A phenylalanine in a loop stands out at this site, because a nonpolar aromatic ring there gives a binder something to pack against. The target is a DUF4288 domain-containing protein from Actinomycetes, and the binder is a 78-residue minibinder. Every structure and binding effect described here was calculated, not measured in a laboratory.

Target sequence: MTATGWFVLVEQSDLGSGGTEYRVAKTIPAGDDADEAWAVALEVARTHDRFGYASSHIREIYRVPDGALRVLFRLHSSHEYVSADFRVSVAELVEVREPEAPPEEPEAGSQRRKFGLFRR
Starting binder sequence: SLAGLSKREFFRRANRGEERVFRAVEEGRAPEPLRGMTLEQVAQVFHRLYEYFERLLEEDPEEAVRALEEFLEEVERL

Backbone model:
Amino acid sequence: MTATGWFVLVEQSDLGSGGTEYRVAKTIPAGDDADEAWAVALEVARTHDRFGYASSHIREIYRVPDGALRVLFRLHSSHEYVSADFRVSVAELVEVREPEAPPEEPEAGSQRRKFGLFRR
Amino acid sequence: SLAGLSKREFFRRANRGEERVFRAVEEGRAPEPLRGMTLEQVAQVFHRLYEYFERLLEEDPEEAVRALEEFLEEVERL
């Protein structure tokens, strides 16, 4: 399905993946109106809670200069450290390109791996 | 037994344990693996633990419950 329109992106860090990088964790359809998409983004910033911090942590929601929302969870307001964070942005899907047909047949690697490839 | 917990309730209990660990660290009673760490480093340890819990909840909920129980038992010994 090729879809265009506005989306809300939720970006989270993943410390266990061998690096500290934000990656898109959710892509939420938000309609054809940027203002309505912003309403969705604000609701997501207010309610999204990957690790259940709502009962024990302070949620701080900032609008950063590029227009996104950055949400921080802190155990106490006086702490300089952040227990977790995520970013919410509104994005317009401009184009969807489907994969092309596979390129020219790779070398004959006639050796077919069994399902147990990872056993060794 | 913590069988049947929703993800929300699972993490609510984990977060209570985390609070006790942070309190112990702040009071100079850090458990051995955390001694010498800054509070930011401790927060990163918990972030990684929570990523692990999240994965277990999706892949093997019974193992996730056992892991949470082990964590909470360690917290009780602080």

On the target, that phenylalanine is F51. Around it lay R50, G52 and Y53 in the same loop, the loop residues D14, L15 and G16, and a second aromatic, Y81, with L75 and A84 on nearby strands. The starting binder was modelled as covering this surface with two helices. From helix 1, F11 packed on F51, N15 reached the loop backbone and F22 sat on L75 and Y81. From helix 2, L39, E40 and A43 lined Y81, H47 and Y50 met F51, and E51 and E54 lay near D14 and R50. This binder was the first template, and each round was compared with the template of the moment.

The first round tested L39F, at a helix 2 position. Predicted binding was reduced. In the template, the binder's L39 packed on the target's Y81, but the model could not place F39 with any confidence. Both side chains are nonpolar, so the bulk of the ring may have been the problem. The template stayed as it was.

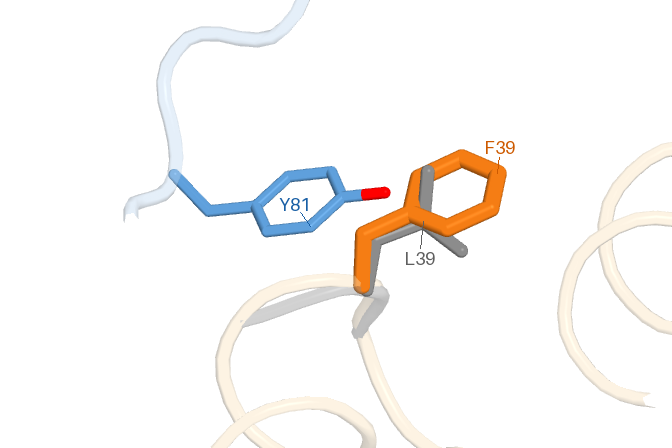
Binder mutation L39F beside target residue Y81, with the old side chain in gray, the new one in orange and the target in blue. Dashes in these pictures mark polar contacts in a single prediction; the text goes by what most predictions agree on, which may be fewer bonds.

The next mutation was F11K, on helix 1. It was predicted to diminish binding by a wide margin. F11 had packed on the target's F51, ring against ring. Lysine put a charged, flexible chain there, and the modelled complex was no longer reliable. A likely reason is that a charge is a poor substitute for a nonpolar side chain against F51. The mutation was dropped.

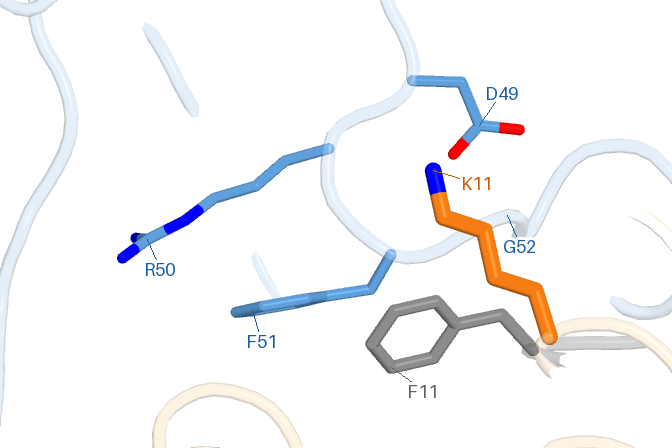
Binder mutation F11K near target residues D49, R50, F51 and G52.

N15L came next, one helical turn along from F11. Predicted binding was reduced. N15 had used its side chain to hydrogen-bond with the backbone of the target's F51 and G52, and it also packed on Y53. Leucine cannot make those hydrogen bonds, which probably accounts for at least part of the loss, and its position was not predicted with confidence. N15 was kept.

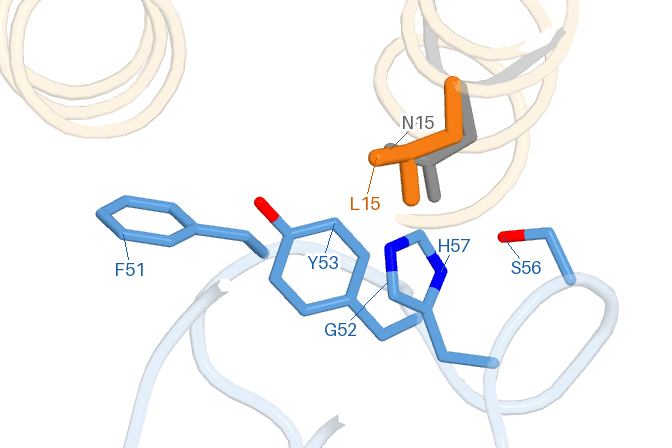
Binder mutation N15L near target residues F51, G52, Y53, S56 and H57.

The following round tried E54G on helix 2. Predicted binding was reduced severely. E54 had formed a salt bridge with the target's R50 and packed on R50 and F51. Glycine has no side chain to do either job, and it can also loosen a helix, so the contacts and the helix may both have suffered. The model gave no dependable interface, and the template did not change.

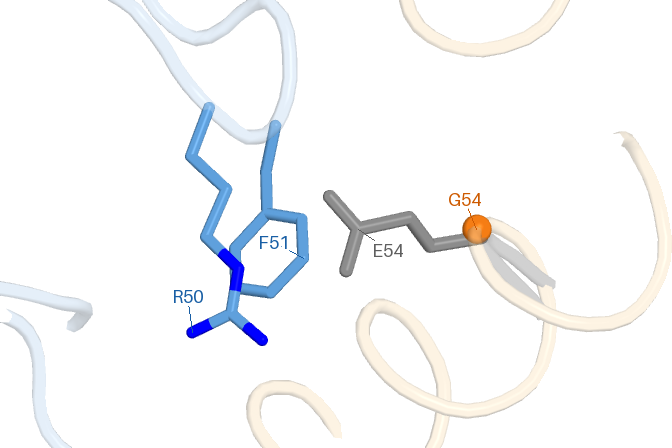
Binder mutation E54G near target residues R50 and F51.

E51V also changed helix 2, one residue position from Y50. It was predicted to boost binding. E51 had hydrogen-bonded through its side chain to the backbone of L15 and G16, but it also placed a negative charge close to the target's D14, which is negative too. V51 gave up the hydrogen bonds and packed on D14, and the binder's H47 now packed on D14 as well. Removing the like charge plausibly outweighed the lost hydrogen bonds. E51V entered the template.

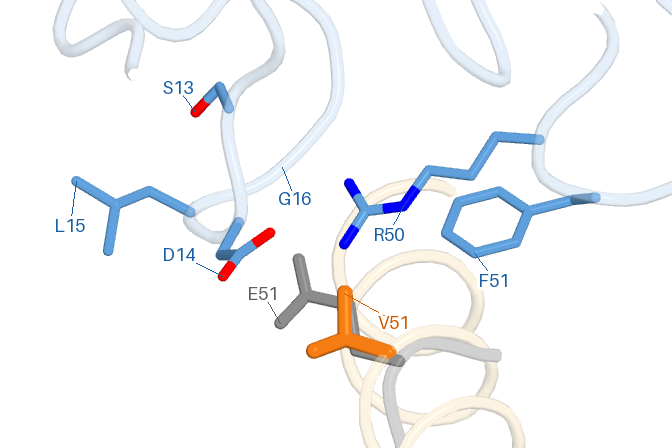
Binder mutation E51V near target residues S13, D14, L15, G16, R50 and F51.

A combined round made four mutations: F22W, Y50S, E54Q and R55Y. Predicted binding was reduced by a large margin. In the template, F22 packed on Y81, Y50 on F51 and Y53, E54 paired with R50, and R55 formed a salt bridge with D14. None of the replacements could be placed confidently. The set removed both salt-bridging charges and one aromatic contact, which may explain the drop, but the share of each mutation is unknown. All four were discarded.

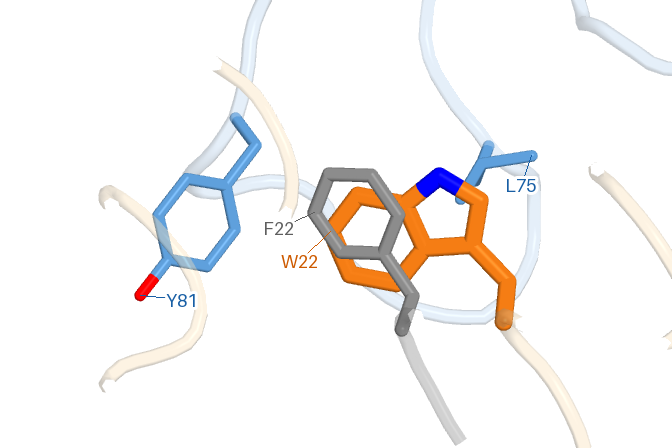
Binder mutation F22W near target residues L75 and Y81.

R48K was a conservative swap on helix 2 that kept the positive charge. Predicted binding was unchanged. R48 had made only marginal contact with the target's D14, and K48 made an equally marginal one with L15. With so little contact at stake, a neutral result was unsurprising. R48 stayed.

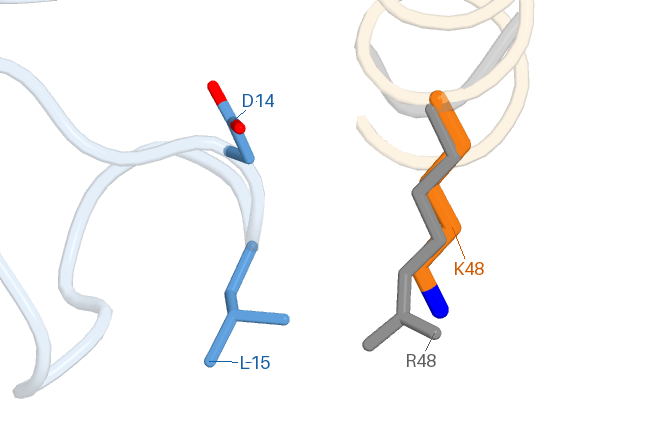
Binder mutation R48K near target residues D14 and L15.

E54N revisited the residue facing R50, this time keeping a polar side chain. It was predicted to diminish binding strongly. Asparagine is shorter than glutamate and uncharged, so it could not maintain the salt bridge with the target's R50, and no trustworthy interface was modelled. Loss of the charge is the likeliest reason. E54 remained in the template.

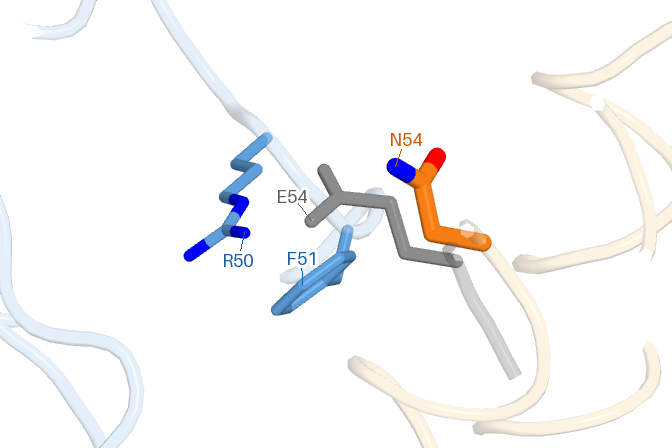
Binder mutation E54N near target residues R50 and F51.

V51R put a long, positively charged side chain where V51 packed on the target's D14. Predicted binding was reduced by a large margin. An arginine might have been expected to attract D14, yet the model found no convincing placement for it. Size and charge changed together, so either could be to blame. V51 was retained.

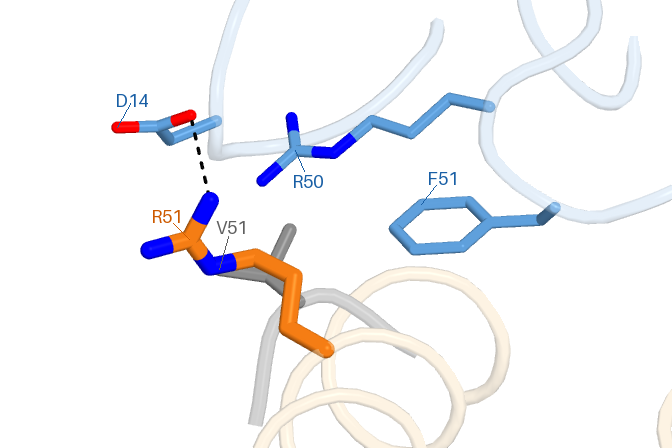
Binder mutation V51R near target residues D14, R50 and F51.

V51K tested the other long, positive side chain at the same position. This, too, was predicted to diminish binding greatly. Lysine lost the confident packing of V51 on D14, and its opposite charge did not rescue the interface. The inference is that this spot suits a compact, nonpolar side chain better than a long, charged one. The template was unchanged.

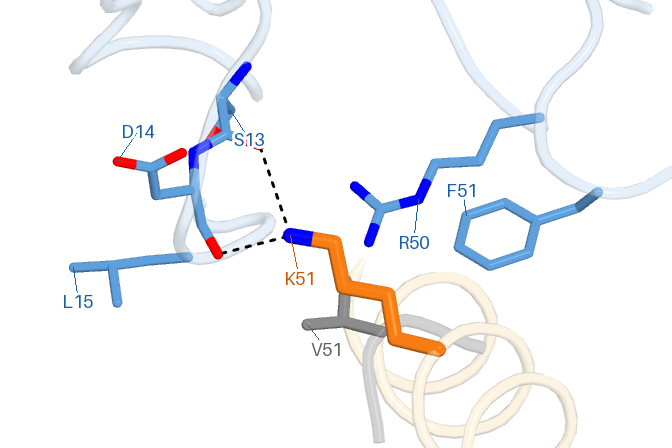
Binder mutation V51K near target residues S13, D14, L15, R50 and F51.

Another four-part round brought together F22L, E26R, E40L and A43F. Predicted binding was reduced sharply. F22, E40 and A43 had all packed on the target's Y81, while E26 had hydrogen-bonded to H79. With the group in place, none of these contacts was confidently predicted. Bulk at A43 or the reversed charge at E26 might have contributed, but the round cannot separate them. The whole group was rejected.

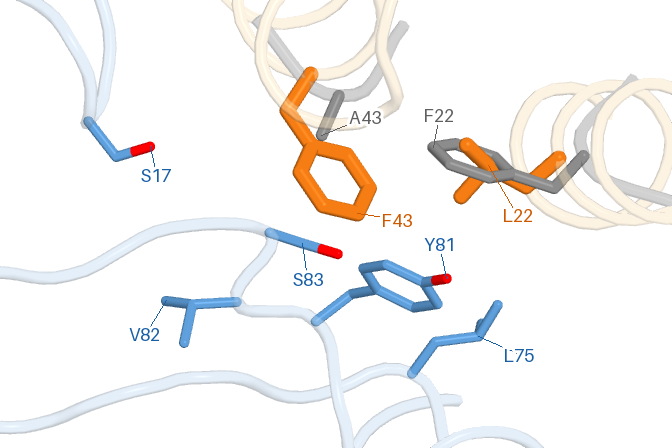
Binder mutations A43F and F22L near target residues S17, L75, Y81, V82 and S83.

R48M replaced a charged side chain with a nonpolar one. Predicted binding was unchanged. Where R48 had only grazed D14, M48 packed on the target's L15, and the binder's Q44 gained a side-chain hydrogen bond to the backbone of L15. Those extra contacts looked favorable, and they do not explain why the prediction failed to move. R48 was kept.

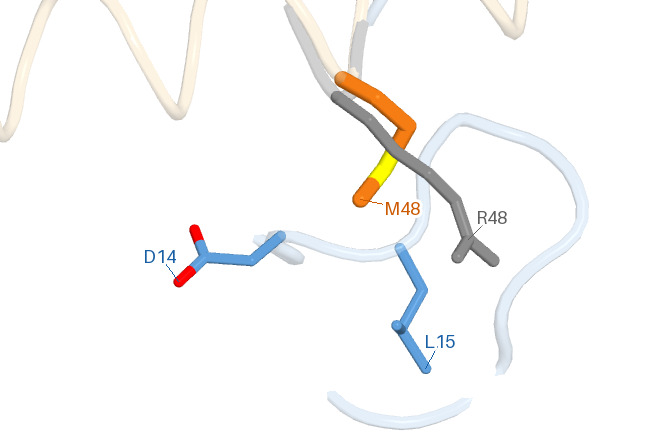
Binder mutation R48M near target residues D14 and L15.

F11L returned to the helix 1 residue that faced F51. Predicted binding was improved. L11 still packed on F51 and also touched G52. Elsewhere, the binder's E18 gained packing and a hydrogen bond with Y53, and Q44 packed on G16, while N15 lost its hydrogen bond to the backbone of G52. Leucine stayed nonpolar, which probably allowed it to keep the contact with F51. F11L joined the template.

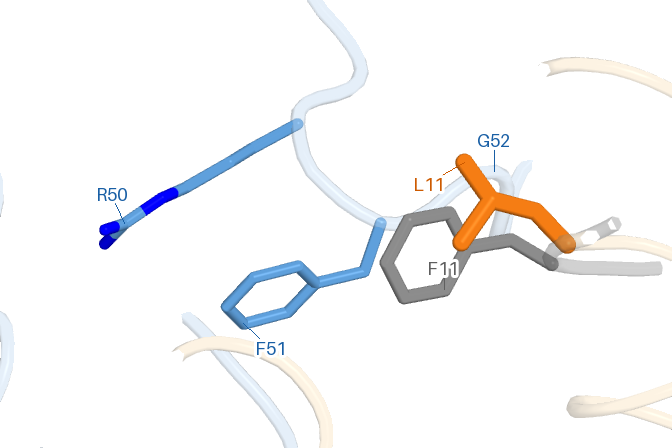
Binder mutation F11L near target residues R50, F51 and G52.

The next set was E19F, F22E, L39D and H47I. Predicted binding was reduced drastically. E19 had made only slight contact with L75, but F22 packed on L75 and Y81, and L39 packed on Y81. H47 hydrogen-bonded to the backbone of S13 and packed on D14, G16, F51 and A84. Placing acids at two nonpolar contacts probably hurt, though no single mutation can be blamed. None was carried forward.

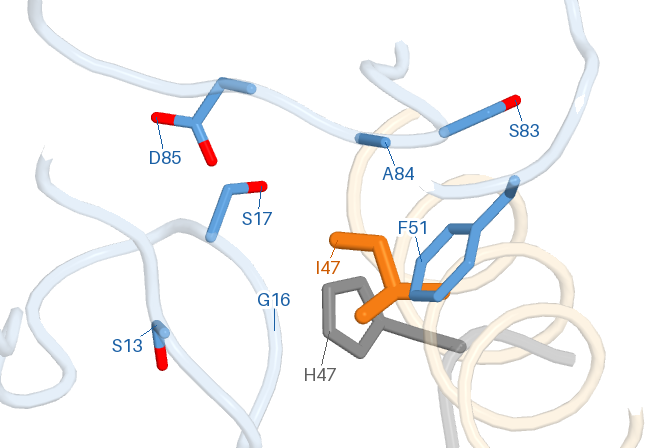
Binder mutation H47I near target residues S13, G16, S17, F51, S83, A84 and D85.

Another set combined L11F, which restored the original phenylalanine, with F22V, L39P and Y50F. Predicted binding was improved. F11 packed on F51, V22 kept the contacts with L75 and Y81, and F50 still packed on F51 and Y53 without its hydroxyl. P39 only brushed E80 and Y81. N15 regained its hydrogen bond to the backbone of G52, while E18 moved from Y53 to Y81 and Q44 lost its contact with G16. The core contacts remained nonpolar, but the gain belongs to the set, not to any one member. All four entered the template.

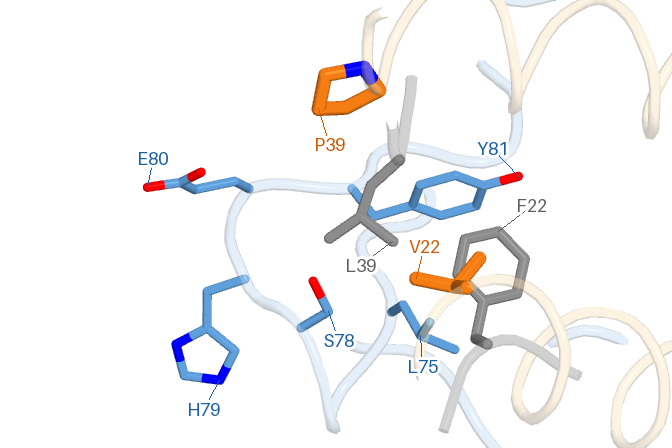
Binder mutations F22V and L39P near target residues L75, S78, H79, E80 and Y81.

K7L, P39K, E40D and F46Q were then tried together. Predicted binding was reduced by a large margin. Each original residue had made only slight contact with the target: K7 with R50, P39 with E80 and Y81, E40 with S17, and F46 with Y81. These small contacts do not account for so large a loss. Effects on the binder's own fold are possible but were not shown. The template stood.

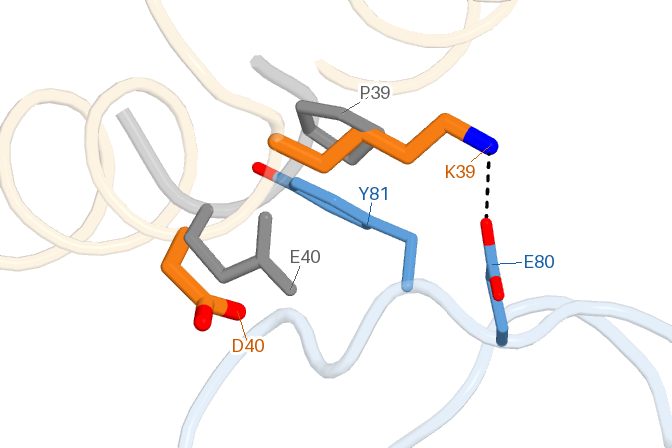
Binder mutations P39K and E40D near target residues E80 and Y81.

The best design overall was therefore the template from the round that combined L11F, F22V, L39P and Y50F. It differed from the start by F22V, L39P, Y50F and E51V, and its predicted binding was far better than that of the starting binder.

Final binder sequence: SLAGLSKREFFRRANRGEERVVRAVEEGRAPEPLRGMTPEQVAQVFHRLFVYFERLLEEDPEEAVRALEEFLEEVERL

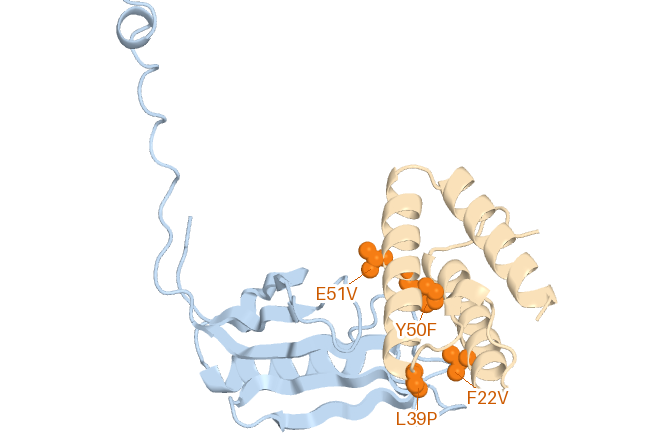
The whole final complex, with the target in pale blue, the binder in pale orange and the side chains that differ from the start as orange spheres.

The predictions favor a binder that covers F51 and Y81 with nonpolar side chains and places a few polar groups precisely around them. Position 11 wants a nonpolar residue against F51: phenylalanine and leucine both served, while lysine did not. Position 50 also packs on F51 and Y53, and phenylalanine was accepted there as part of a successful set. Position 22 faces L75 and Y81. Valine worked there in combination, while tryptophan, leucine and glutamate appeared only in failed sets, so the verdict on those three is open.

Position 51, beside D14, favors valine over glutamate, arginine or lysine. Position 54 should keep its glutamate for the salt bridge with R50, since glycine and asparagine each failed alone. N15 is worth keeping for its hydrogen bonds to the loop backbone. H47 and R55 also make good contacts around D14 in the final model, but they were changed only within groups, so their importance is less certain. Position 48 is tolerant: arginine, lysine and methionine were predicted to perform alike.

Near Y81, phenylalanine at position 39 is best avoided, while proline was tolerated within a successful set. Above all, the predictions advise against putting a charge where the binder packs on F51, against long charged side chains at position 51, and against giving up the acid that pairs with R50.